# Reading an Interface: A Nanobody on an HxlR-Type Domain

## The site

Begin with a glutamate. It lies on a helix of the target, and in the starting model the binder meets it with an arginine, a threonine and a serine. How much does such a charged residue ask of its partner, and how much do its neighbours ask?

The target is an HTH hxlR-type domain-containing protein from Archaea; proteins of this family are typically DNA-binding transcription regulators. The binder is a nanobody, a single antibody domain that makes contact mainly through three loops, CDR1, CDR2 and CDR3. Structures and outcomes alike are computed, not measured: each effect is read from how a structure prediction model scores one interface against another.

Target sequence: MVVAGNQVGANYLSKLTPVDQDITKEQSEECHLLHSAWNDLTKVWTLPVIHALSLKQPARFNELKRRIQNISATSLAERLNELDQRKVVERKVYPETPPRVEYALTKKGMELSEILGSLAEWVMKWDKTSNGTARANDEKVRAAVRSK

Starting binder sequence: QVQLQESGGGLVAAGGSLRLSCAASGNTFKYLRMGWYRQAPGKERELVASIGATGSTNYADSVKGRFTISRDNAKNTVYLAMASLKPEDTAVYYCAAGPAFLGPLRARLPGAWDYWGQGTQVTVSS

Predicted structure:
Amino acid sequence: MVVAGNQVGANYLSKLTPVDQDITKEQSEECHLLHSAWNDLTKVWTLPVIHALSLKQPARFNELKRRIQNISATSLAERLNELDQRKVVERKVYPETPPRVEYALTKKGMELSEILGSLAEWVMKWDKTSNGTARANDEKVRAAVRSK
Amino acid sequence: QVQLQESGGGLVAAGGSLRLSCAASGNTFKYLRMGWYRQAPGKERELVASIGATGSTNYADSVKGRFTISRDNAKNTVYLAMASLKPEDTAVYYCAAGPAFLGPLRARLPGAWDYWGQGTQVTVSS
């Protein structure tokens, strides 16, 4: 997938000839959709927040903060807000004293989490294959991807 | 936190069918990947099938086409429907639960699963 830059406003399409723009316009709409999703997913902390939720959910804010090394409270709050807006995460408020607030992955978020798990396994498979040595990883991950 | 209880094991003739159930306690079942493992006498525990929180399924090659894993989130229960049973399927079958991101390769590792049931014996007579 081509990563379209945003140059104050992205001008990726302006680099194409008119004929290329016609063909590229149809494919360009698909690229812009994927580029938007890519930019959102690769924003700092976004994948770690999704992963931390996938480990044990539902979770409270401070539980998530503890699971993500070096994340600030401000960054975690921003990422959770953005993920909630995109329907990847849902915020649940329970009327207790004091109110209990929890976060969980939606069905959309859980599907994404499974894809991320498979991506991690793919990376581990090829790290071992390409170098003949395993990358320094915890034993569970290395054993899981160690091909027979 | 989560307790798993298998049921439905027993003795069945070769070619027969059996359905295992695993009930989970608590209110987090819908977030978990569920799996069935088996351990035959003298053998290591092996993954038979797993089902993701969203319904994605994976099967060991030895059971593909014969076994079907399914889940009912309303009943906090995962099932293993076993058909065309063979004497080689004789084992203690265990229910397991793990995190949503658990992929198919890591699901083959018993250590990657957070919760385990006590097991139910399945014996297939020849």
């Amino acid at each position: 997938m081509v990563v379209a830059g945003n140059q104050v406003g992205a001008n990726y399409l302006s680099k194409l000839t008119p004929v290329d723009q016609d063909i590229t316009k149809e494919q360009s709409e698909e690229c812009h959709l994927l580029h938007s999703a890519w930019n959102d997913l690769t924003k700092v902390w976004t994948l770690p927040v999704i992963h931390a939720l996938s480990l044990k959910q539902p979770a409270r804010f401070n539980e998530l903060k503890r699971r993500i090394q070096n994340i600030s409270a401000t960054s975690l709050a921003e990422r959770l807000n953005e993920l909630d807006q995109r329907k990847v995460v849902e915020r649940k408020v329970y009327p207790e004293t004091p109110p209990r607030v929890e976060y969980a992955l939606t069905k959309k978020g859980m599907e994404l989490s499974e894809i991320l798990g498979s991506l991690a396994e793919w990376v581990m498979k090829w790290d071992k294959t390409s170098n003949g040595t395993a990358r320094a990883n915890d034993e569970k991950v290395r054993a899981a991807v160690r091909s027979k | 936190q989560v307790q798993l209880q298998e049921s439905g094991g027993g003795l069945v003739a070769a070619g027969g069918s059996l359905r295992l159930s695993c009930a989970a306690s608590g209110n987090t079942f819908k977030y978990l990947r569920m799996g069935w493992y088996r351990q035959a006498p003298g053998k290591e525990r092996e993954l038979v099938a797993s089902i993701g929180a969203t319904g994605s399924t994976n099967y060991a090659d030895s059971v593909k086409g014969r076994f079907t894993i399914s889940r009912d989130n309303a009943k906090n229960t995962v099932y293993l429907a076993m058909a065309s049973l063979k004497p080689e399927d004789t084992a203690v079958y265990y229910c397991a639960a793990g995190p949503a991101f658990l992929g198919p390769l890591r699901a083959r590792l018993p250590g990657a699963w957070d919760y385990w049931g006590q097991g139910t014996q399945v014996t297939v007579s020849s």

Numbering runs sequentially along each chain as shown, not by an antibody scheme. The glutamate is target Glu114. Binder Arg33 (CDR1) forms a salt bridge with it, while Thr54 and Ser56 (CDR2) hydrogen-bond to it. Nearby, binder Tyr31 (CDR1) lies against target Gln57, Pro58, Ala104 and Met110 and hydrogen-bonds to Lys92. CDR3 runs past target Ser54, Leu55 and Glu121 towards Ala144 and Val145. Each step below edits the best design so far, called the reference. Try to guess each outcome before reading on.

## CDR3 beside Glu121, and the surroundings of Glu114

Step 1 is R106F, in CDR3. In the reference, Arg106 packs against target Glu121, and its backbone hydrogen-bonds to the same residue. R106F is worth a look, because it is predicted to improve binding to the target, by a plain margin. Phe106 keeps the backbone bond and now covers Ala120 and Met124 as well as Glu121, while binder Leu109 gains contact with Val141. A likely reason is that an aromatic ring suits the nonpolar surface of Ala120 and Met124 better than a charged chain does. R106F joins the reference.

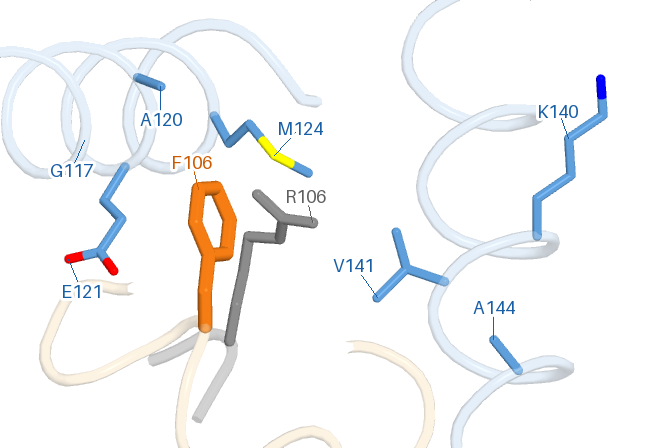
Close-up of R106F with target residues Ala120, Glu121, Met124 and Val141; the old side chain is gray, the new one orange and the target's residues blue. Each close-up shows one of several predicted models, with close polar atoms joined by dashes; the text goes by what most predictions agree on, which may be fewer bonds.

Step 2 is R33S/A100D. Arg33 holds the salt bridge with target Glu114, and Ala100 (CDR3) makes a backbone-to-backbone hydrogen bond with Ser54. The pair leaves the predicted hold of the binder on the target much looser than in the reference. The model does not settle on a trustworthy placement, so there are no new contacts to interpret. One possible reason is charge: the pair removes a positive group near Glu114 and adds a negative one. The step cannot divide the loss between the two edits, and the reference stands.

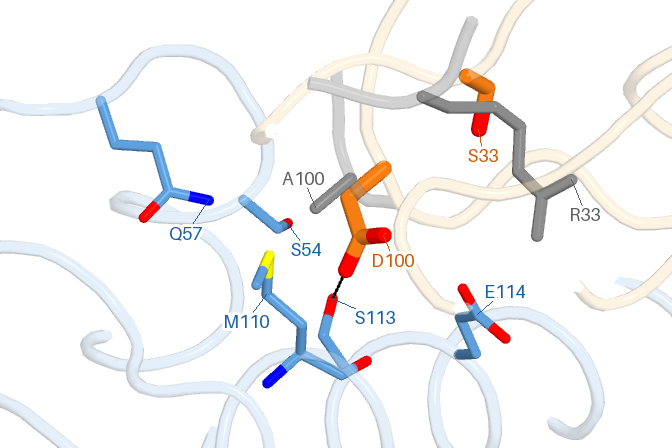
Close-up of R33S/A100D with target residues Ser54, Met110 and Glu114.

Step 3 is G103L. Gly103 (CDR3) only brushes target Glu121. G103L vs. the reference, in predicted binding: a large advantage to the reference. Again the variant has no reliable pose. Leucine brings bulk where glycine has no side chain, and the loop may lack room for it, but no contacts are available to confirm this. Glycine stays.

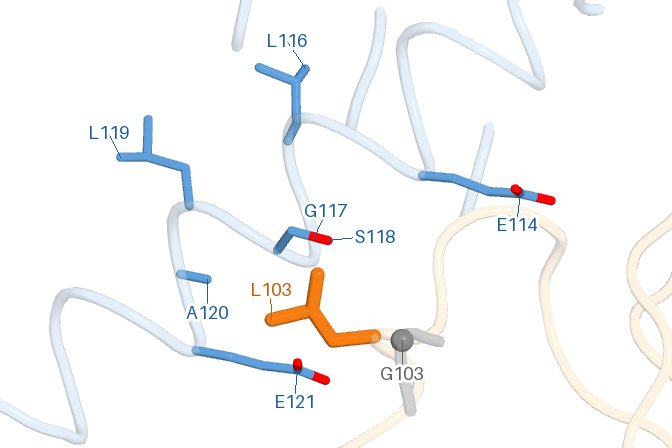
Close-up of G103L, laid onto the earlier design's pose, with target residues Gly117, Ala120 and Glu121.

Step 4 is K30E/A100D. Lys30 (CDR1) sits near target Lys92, like charge facing like, and Ala100 has its backbone bond to Ser54. The predicted affinity of the binder for the target following K30E/A100D, with the reference for comparison, is maintained. Glu30 touches Lys92 and Met110 lightly. Asp100 lies against Glu114, another negative group, and the bond to Ser54 is no longer seen. Relief of one like-charge contact may offset the creation of another. The pair is not carried forward.

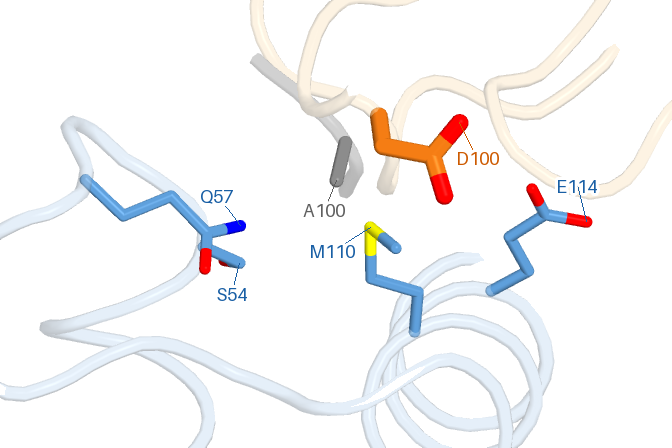
Close-up of A100D, from the K30E/A100D step, with target residues Ser54, Met110 and Glu114.

## CDR1 beside Lys92

Step 5 is Y31M. Tyr31 spreads over target Gln57, Pro58, Ala104 and Met110 and hydrogen-bonds to Lys92. The predicted affinity of the Y31M variant, set against the reference, comes out far behind. No dependable pose emerges. Methionine is nonpolar and flexible, but has neither the aromatic ring nor the hydroxyl group, so it cannot replace the bond to Lys92. Tyr31 remains.

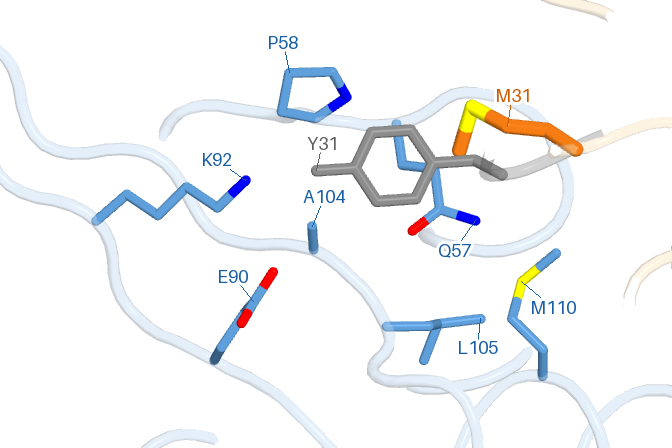
Close-up of Y31M with target residues Gln57, Pro58, Lys92, Ala104 and Met110.

Step 6 is Y31F/P110G. Tyr31 has the contacts just described; Pro110 (CDR3) has no lasting contact with the target. Under Y31F/P110G, the predicted affinity of this binder moves sharply downward. The pose is again unreliable. Phenylalanine keeps the ring but loses the hydroxyl, which may matter beside Lys92. Glycine could also loosen CDR3, so the cause remains shared, and neither edit is kept.

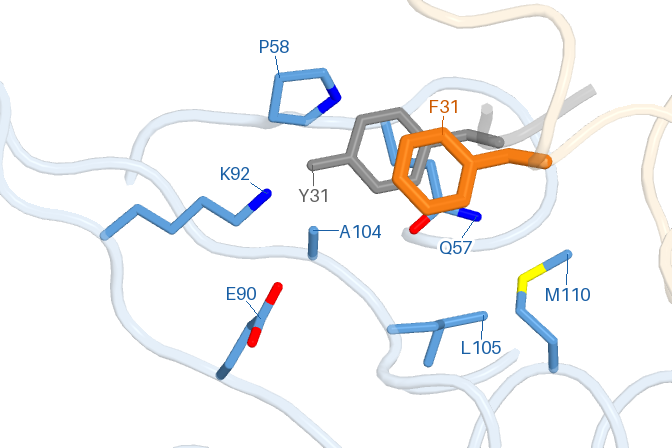
Close-up of Y31F, from the Y31F/P110G step, with target residues Gln57, Pro58, Lys92, Ala104 and Met110.

## CDR3 along the helix from Asp138 to Val145

Step 7 is P104M/F106R. Pro104 makes slight contact with target Glu121, while Phe106 covers Ala120, Glu121 and Met124. P104M/F106R is worth a look, because it is predicted to impair binding to the target severely. The model gives no firm pose. F106R by itself would restore the starting design, which trails the reference by a smaller margin, so P104M probably adds to the loss. The reference is unchanged.

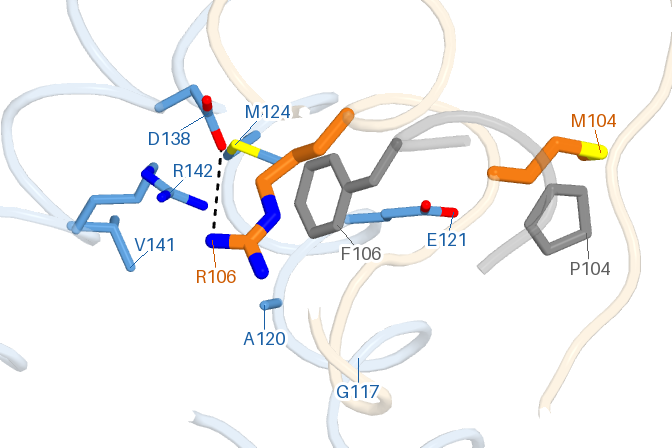
Close-up of P104M/F106R with target residues Ala120, Glu121, Met124 and Val141.

Step 8 is R33S/G111E. Arg33 has its salt bridge with target Glu114; Gly111 (CDR3) has no steady contact. The pair leaves the predicted hold of the binder on the target plainly tighter than in the reference. Ser33 finds no lasting partner, and Glu111 lightly meets Arg142 and Val145. Elsewhere, Ala100 gains packing on Ser54, Phe101 moves from His51 to Glu114, and Leu105 reaches Met124. Opposite charge near Arg142 may help, though the step does not isolate either edit. It does show that the Arg33 salt bridge can be given up in this combination. Both edits are carried forward.

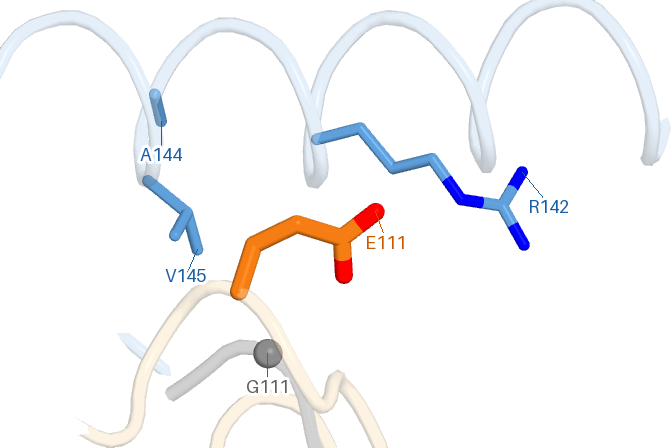
Close-up of G111E, from the R33S/G111E step, with target residues Arg142, Ala144 and Val145.

Step 9 is L109Y. Leu109 (CDR3) packs against target Val141. L109Y vs. the reference, in predicted binding: a plain advantage to the variant. Tyr109 hydrogen-bonds to Asp138 and packs on Asp138, Val141 and Arg142. Binder Ala112 gains contact with Val145, while Leu105 gives up Met124. Tyrosine offers both a ring and a polar group, which probably suits a patch where polar and nonpolar residues mix. L109Y joins the reference.

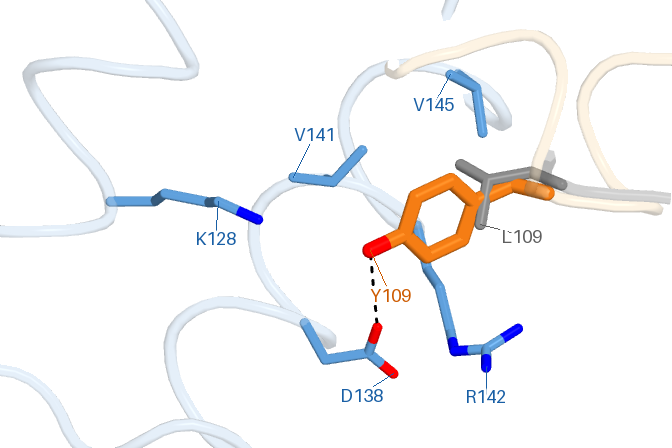
Close-up of L109Y with target residues Asp138, Val141, Arg142 and Val145.

Step 10 is L102E/Y115W. Leu102 touches target Glu121 slightly, and Tyr115 does the same with Lys56; both are in CDR3. The predicted affinity of the binder for the target following L102E/Y115W, with the reference for comparison, decreases greatly. No trustworthy pose is available. Glu102 would bring negative charge towards Glu121, a plausible source of repulsion, but the larger Trp115 may contribute too. Neither is kept.

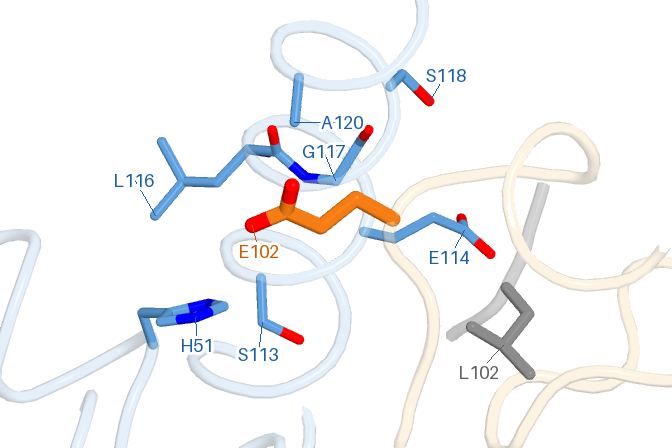
Close-up of L102E, from the L102E/Y115W step, laid onto the earlier design's pose, with target residues Glu114, Gly117 and Ala120.

## CDR1 and CDR3 together

Step 11 is Y31T/Y109K. Tyr31 has its broad contact and its bond to target Lys92; Tyr109 has its bond to Asp138 and its packing on Val141 and Arg142. The predicted affinity of the Y31T/Y109K variant, set against the reference, comes out far behind. The binder shifts in the model. Thr31 retains only Gln57, and Lys109 sits near Lys128, like charge against like. Phe106 loses Val141 and Val145, though Leu105 gains Lys125. Threonine is probably too small to cover what tyrosine covers, but the two edits are not separated. The reference stays.

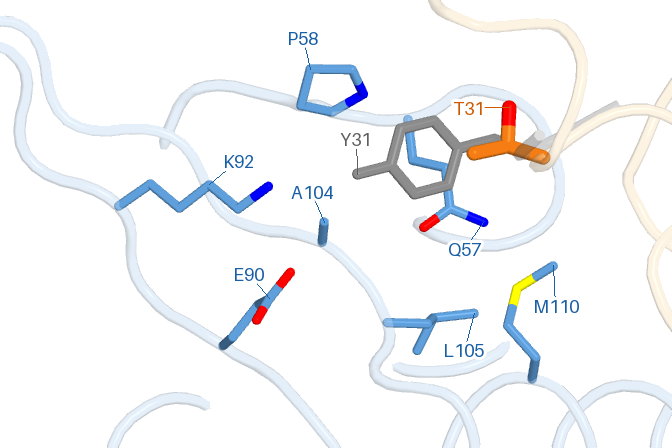
Close-up of Y31T, from the Y31T/Y109K step, with target residues Gln57, Pro58, Lys92, Ala104 and Met110.

Step 12 is K30P. Lys30 still sits near target Lys92 with the same charge. Under K30P, the predicted affinity of this binder does not move. Pro30 makes only light contact with Met110. The like-charge contact is gone, yet no strong contact replaces it, which may be why little changes. Lys30 stays.

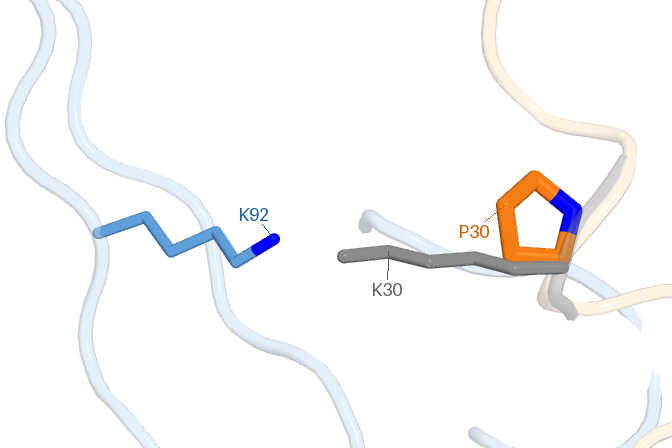
Close-up of K30P with target residue Lys92.

## CDR3 across Leu55 and Lys148

Step 13 is P99Q. Pro99 (CDR3) packs on target Leu55 and Lys148. P99Q is worth a look, because it is predicted to impair binding to the target, by a plain margin. Gln99 rests lightly on Ser54, Leu55 and Lys56. Thr54 gains a backbone bond to Glu114, but Tyr31 loses Pro58 and Met110, and Ala100 loses its backbone bond with Ser54. A polar side chain probably suits Leu55 less well. Pro99 remains.

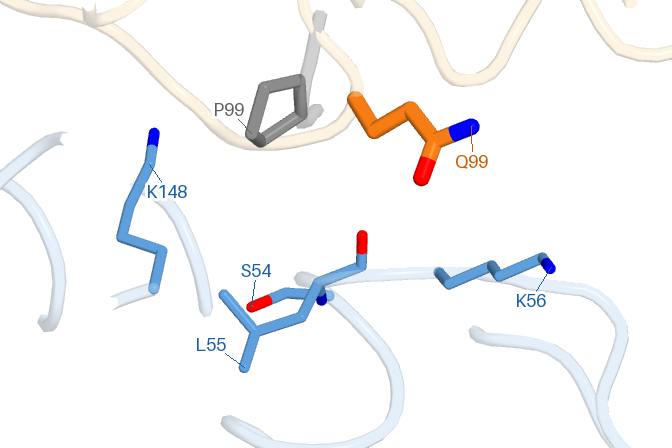
Close-up of P99Q with target residues Ser54, Leu55, Lys56 and Lys148.

## CDR3 from Phe101 to Glu111

Step 14 is F101R/Y109I. Phe101 packs on target Glu114 and Gly117; Tyr109 bonds to Asp138 and packs on its neighbours. The pair leaves the predicted hold of the binder on the target far looser than in the reference. Arg101 hydrogen-bonds to His51 and Ser54 and packs on Ser54 and Ser113. Ile109 keeps Val141 and Arg142 but cannot form the side-chain bond to Asp138. That loss may contribute, yet the new Arg101 bonds leave the size of the drop partly unexplained. Neither edit is adopted.

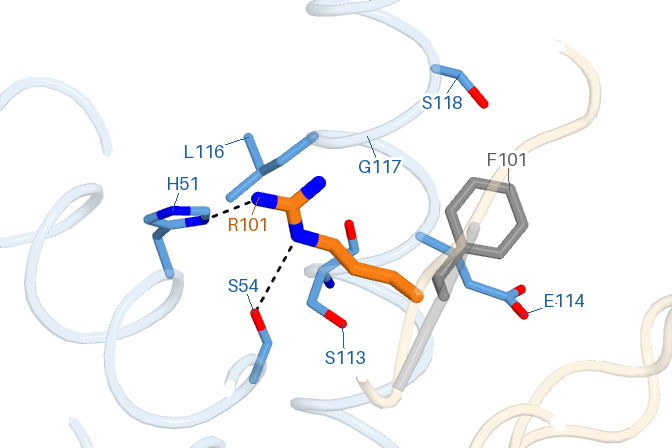
Close-up of F101R, from the F101R/Y109I step, with target residues His51, Ser54, Ser113, Glu114 and Gly117.

Step 15 is E111G. In the current reference, Glu111 packs on target Arg142 and forms a salt bridge with it. E111G vs. the reference, in predicted binding: a large advantage to the reference. Gly111 makes backbone hydrogen bonds to Asp138, Arg142 and Arg146, and Asp114 gains a salt bridge with Arg146. However, Tyr31 loses its bond to Lys92, and Tyr109 its bond to Asp138. Losing the negative side chain opposite Arg142 is the likely starting point. Glu111 stays.

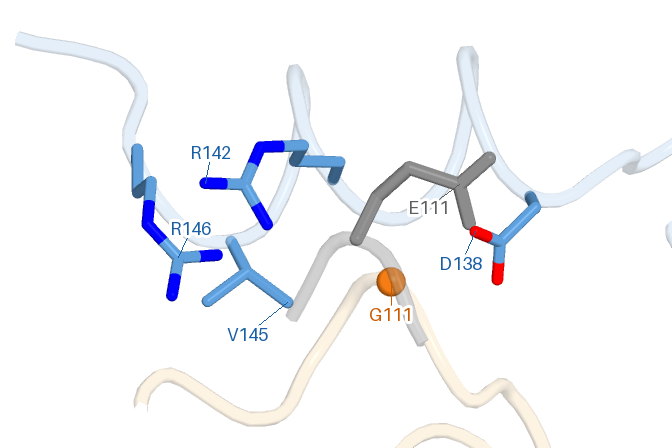
Close-up of E111G with target residues Asp138, Arg142, Val145 and Arg146.

Step 16 is F106W. Phe106 now packs on target Ala120, Glu121, Met124, Val141 and Val145, with its backbone bonded to Glu121. The predicted affinity of the binder for the target following F106W, with the reference for comparison, decreases greatly. The Trp106 side chain hydrogen-bonds to the backbone of Gly117 and packs on Gly117, Ala120 and Val145. Contact with Met124 and Val141 disappears, as do the backbone bonds to Glu121 from positions 103 and 106. Tryptophan's larger size probably prevents it from settling as phenylalanine does. Phe106 is retained.

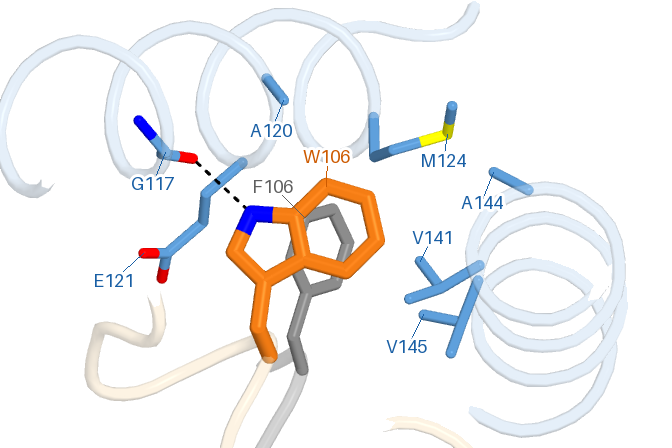
Close-up of F106W with target residues Gly117, Ala120, Glu121, Met124, Val141 and Val145.

## Leu55 and Lys148 again

Step 17 is P99I. Pro99 still packs on target Leu55 and Lys148. The predicted affinity of the P99I variant, set against the reference, comes out plainly behind. Ile99 makes only slight contact with Ser54, Leu55 and Lys148. Ala53 and Thr54 gain backbone bonds to Glu114, while Tyr31 loses Pro58 and its bond to Lys92. Isoleucine is nonpolar, so polarity alone cannot explain the preference for proline here; proline's compact, rigid shape may matter. The reference is unchanged.

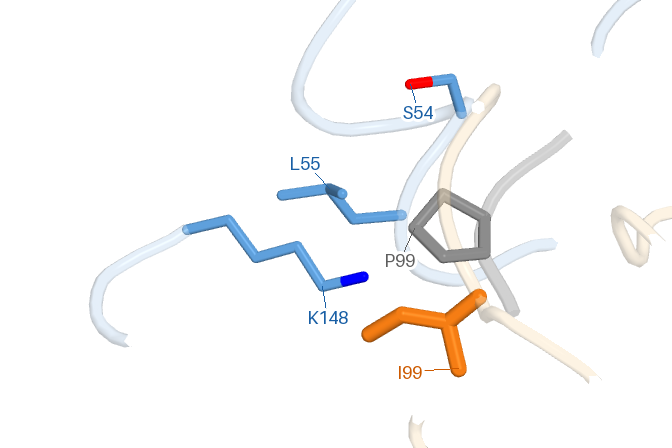
Close-up of P99I with target residues Ser54, Leu55 and Lys148.

## The best design

The overall best is the reference set at step 9, which carries R33S, R106F, L109Y and G111E. It is predicted to bind far better than the starting design, and its modelled interface is held with moderate confidence.

Best binder sequence: QVQLQESGGGLVAAGGSLRLSCAASGNTFKYLSMGWYRQAPGKERELVASIGATGSTNYADSVKGRFTISRDNAKNTVYLAMASLKPEDTAVYYCAAGPAFLGPLFARYPEAWDYWGQGTQVTVSS

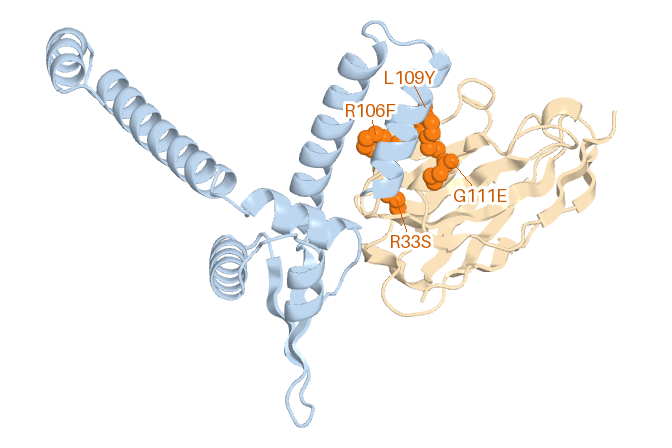
The whole final complex, with the target pale blue, the binder pale orange and the side chains that differ from the start shown as orange spheres.

## What this target wants from a binder

The predictions favor a tyrosine at position 31, where a ring covers target Gln57, Pro58, Ala104 and Met110 and a polar group reaches Lys92. Methionine fares badly there; phenylalanine and threonine do too, though each came with another edit. Position 106 favors phenylalanine over the nonpolar surface of Ala120, Met124, Val141 and Val145. Arginine is weaker, and tryptophan appears to be too large.

Position 109 favors tyrosine, which joins Asp138 to Val141 and Arg142. Leucine does less, while lysine and isoleucine appear only in losing pairs. Position 111 wants a negative side chain facing Arg142: glutamate arrives in a winning pair, and removing it alone is costly. Position 99 favors proline against Leu55 and Lys148, over both a polar and a nonpolar alternative.

Glu114 needs less than its charge suggests. With Thr54 and Ser56 bonded to it, the binder does without Arg33 in the best design. Position 30 seems tolerant. The predictions advise against bulk at Gly103 and, more tentatively, against added negative charge near Glu114 and Glu121, or positive charge near Lys128. New hydrogen bonds do not guarantee a gain: several losing edits form them while disturbing contacts elsewhere.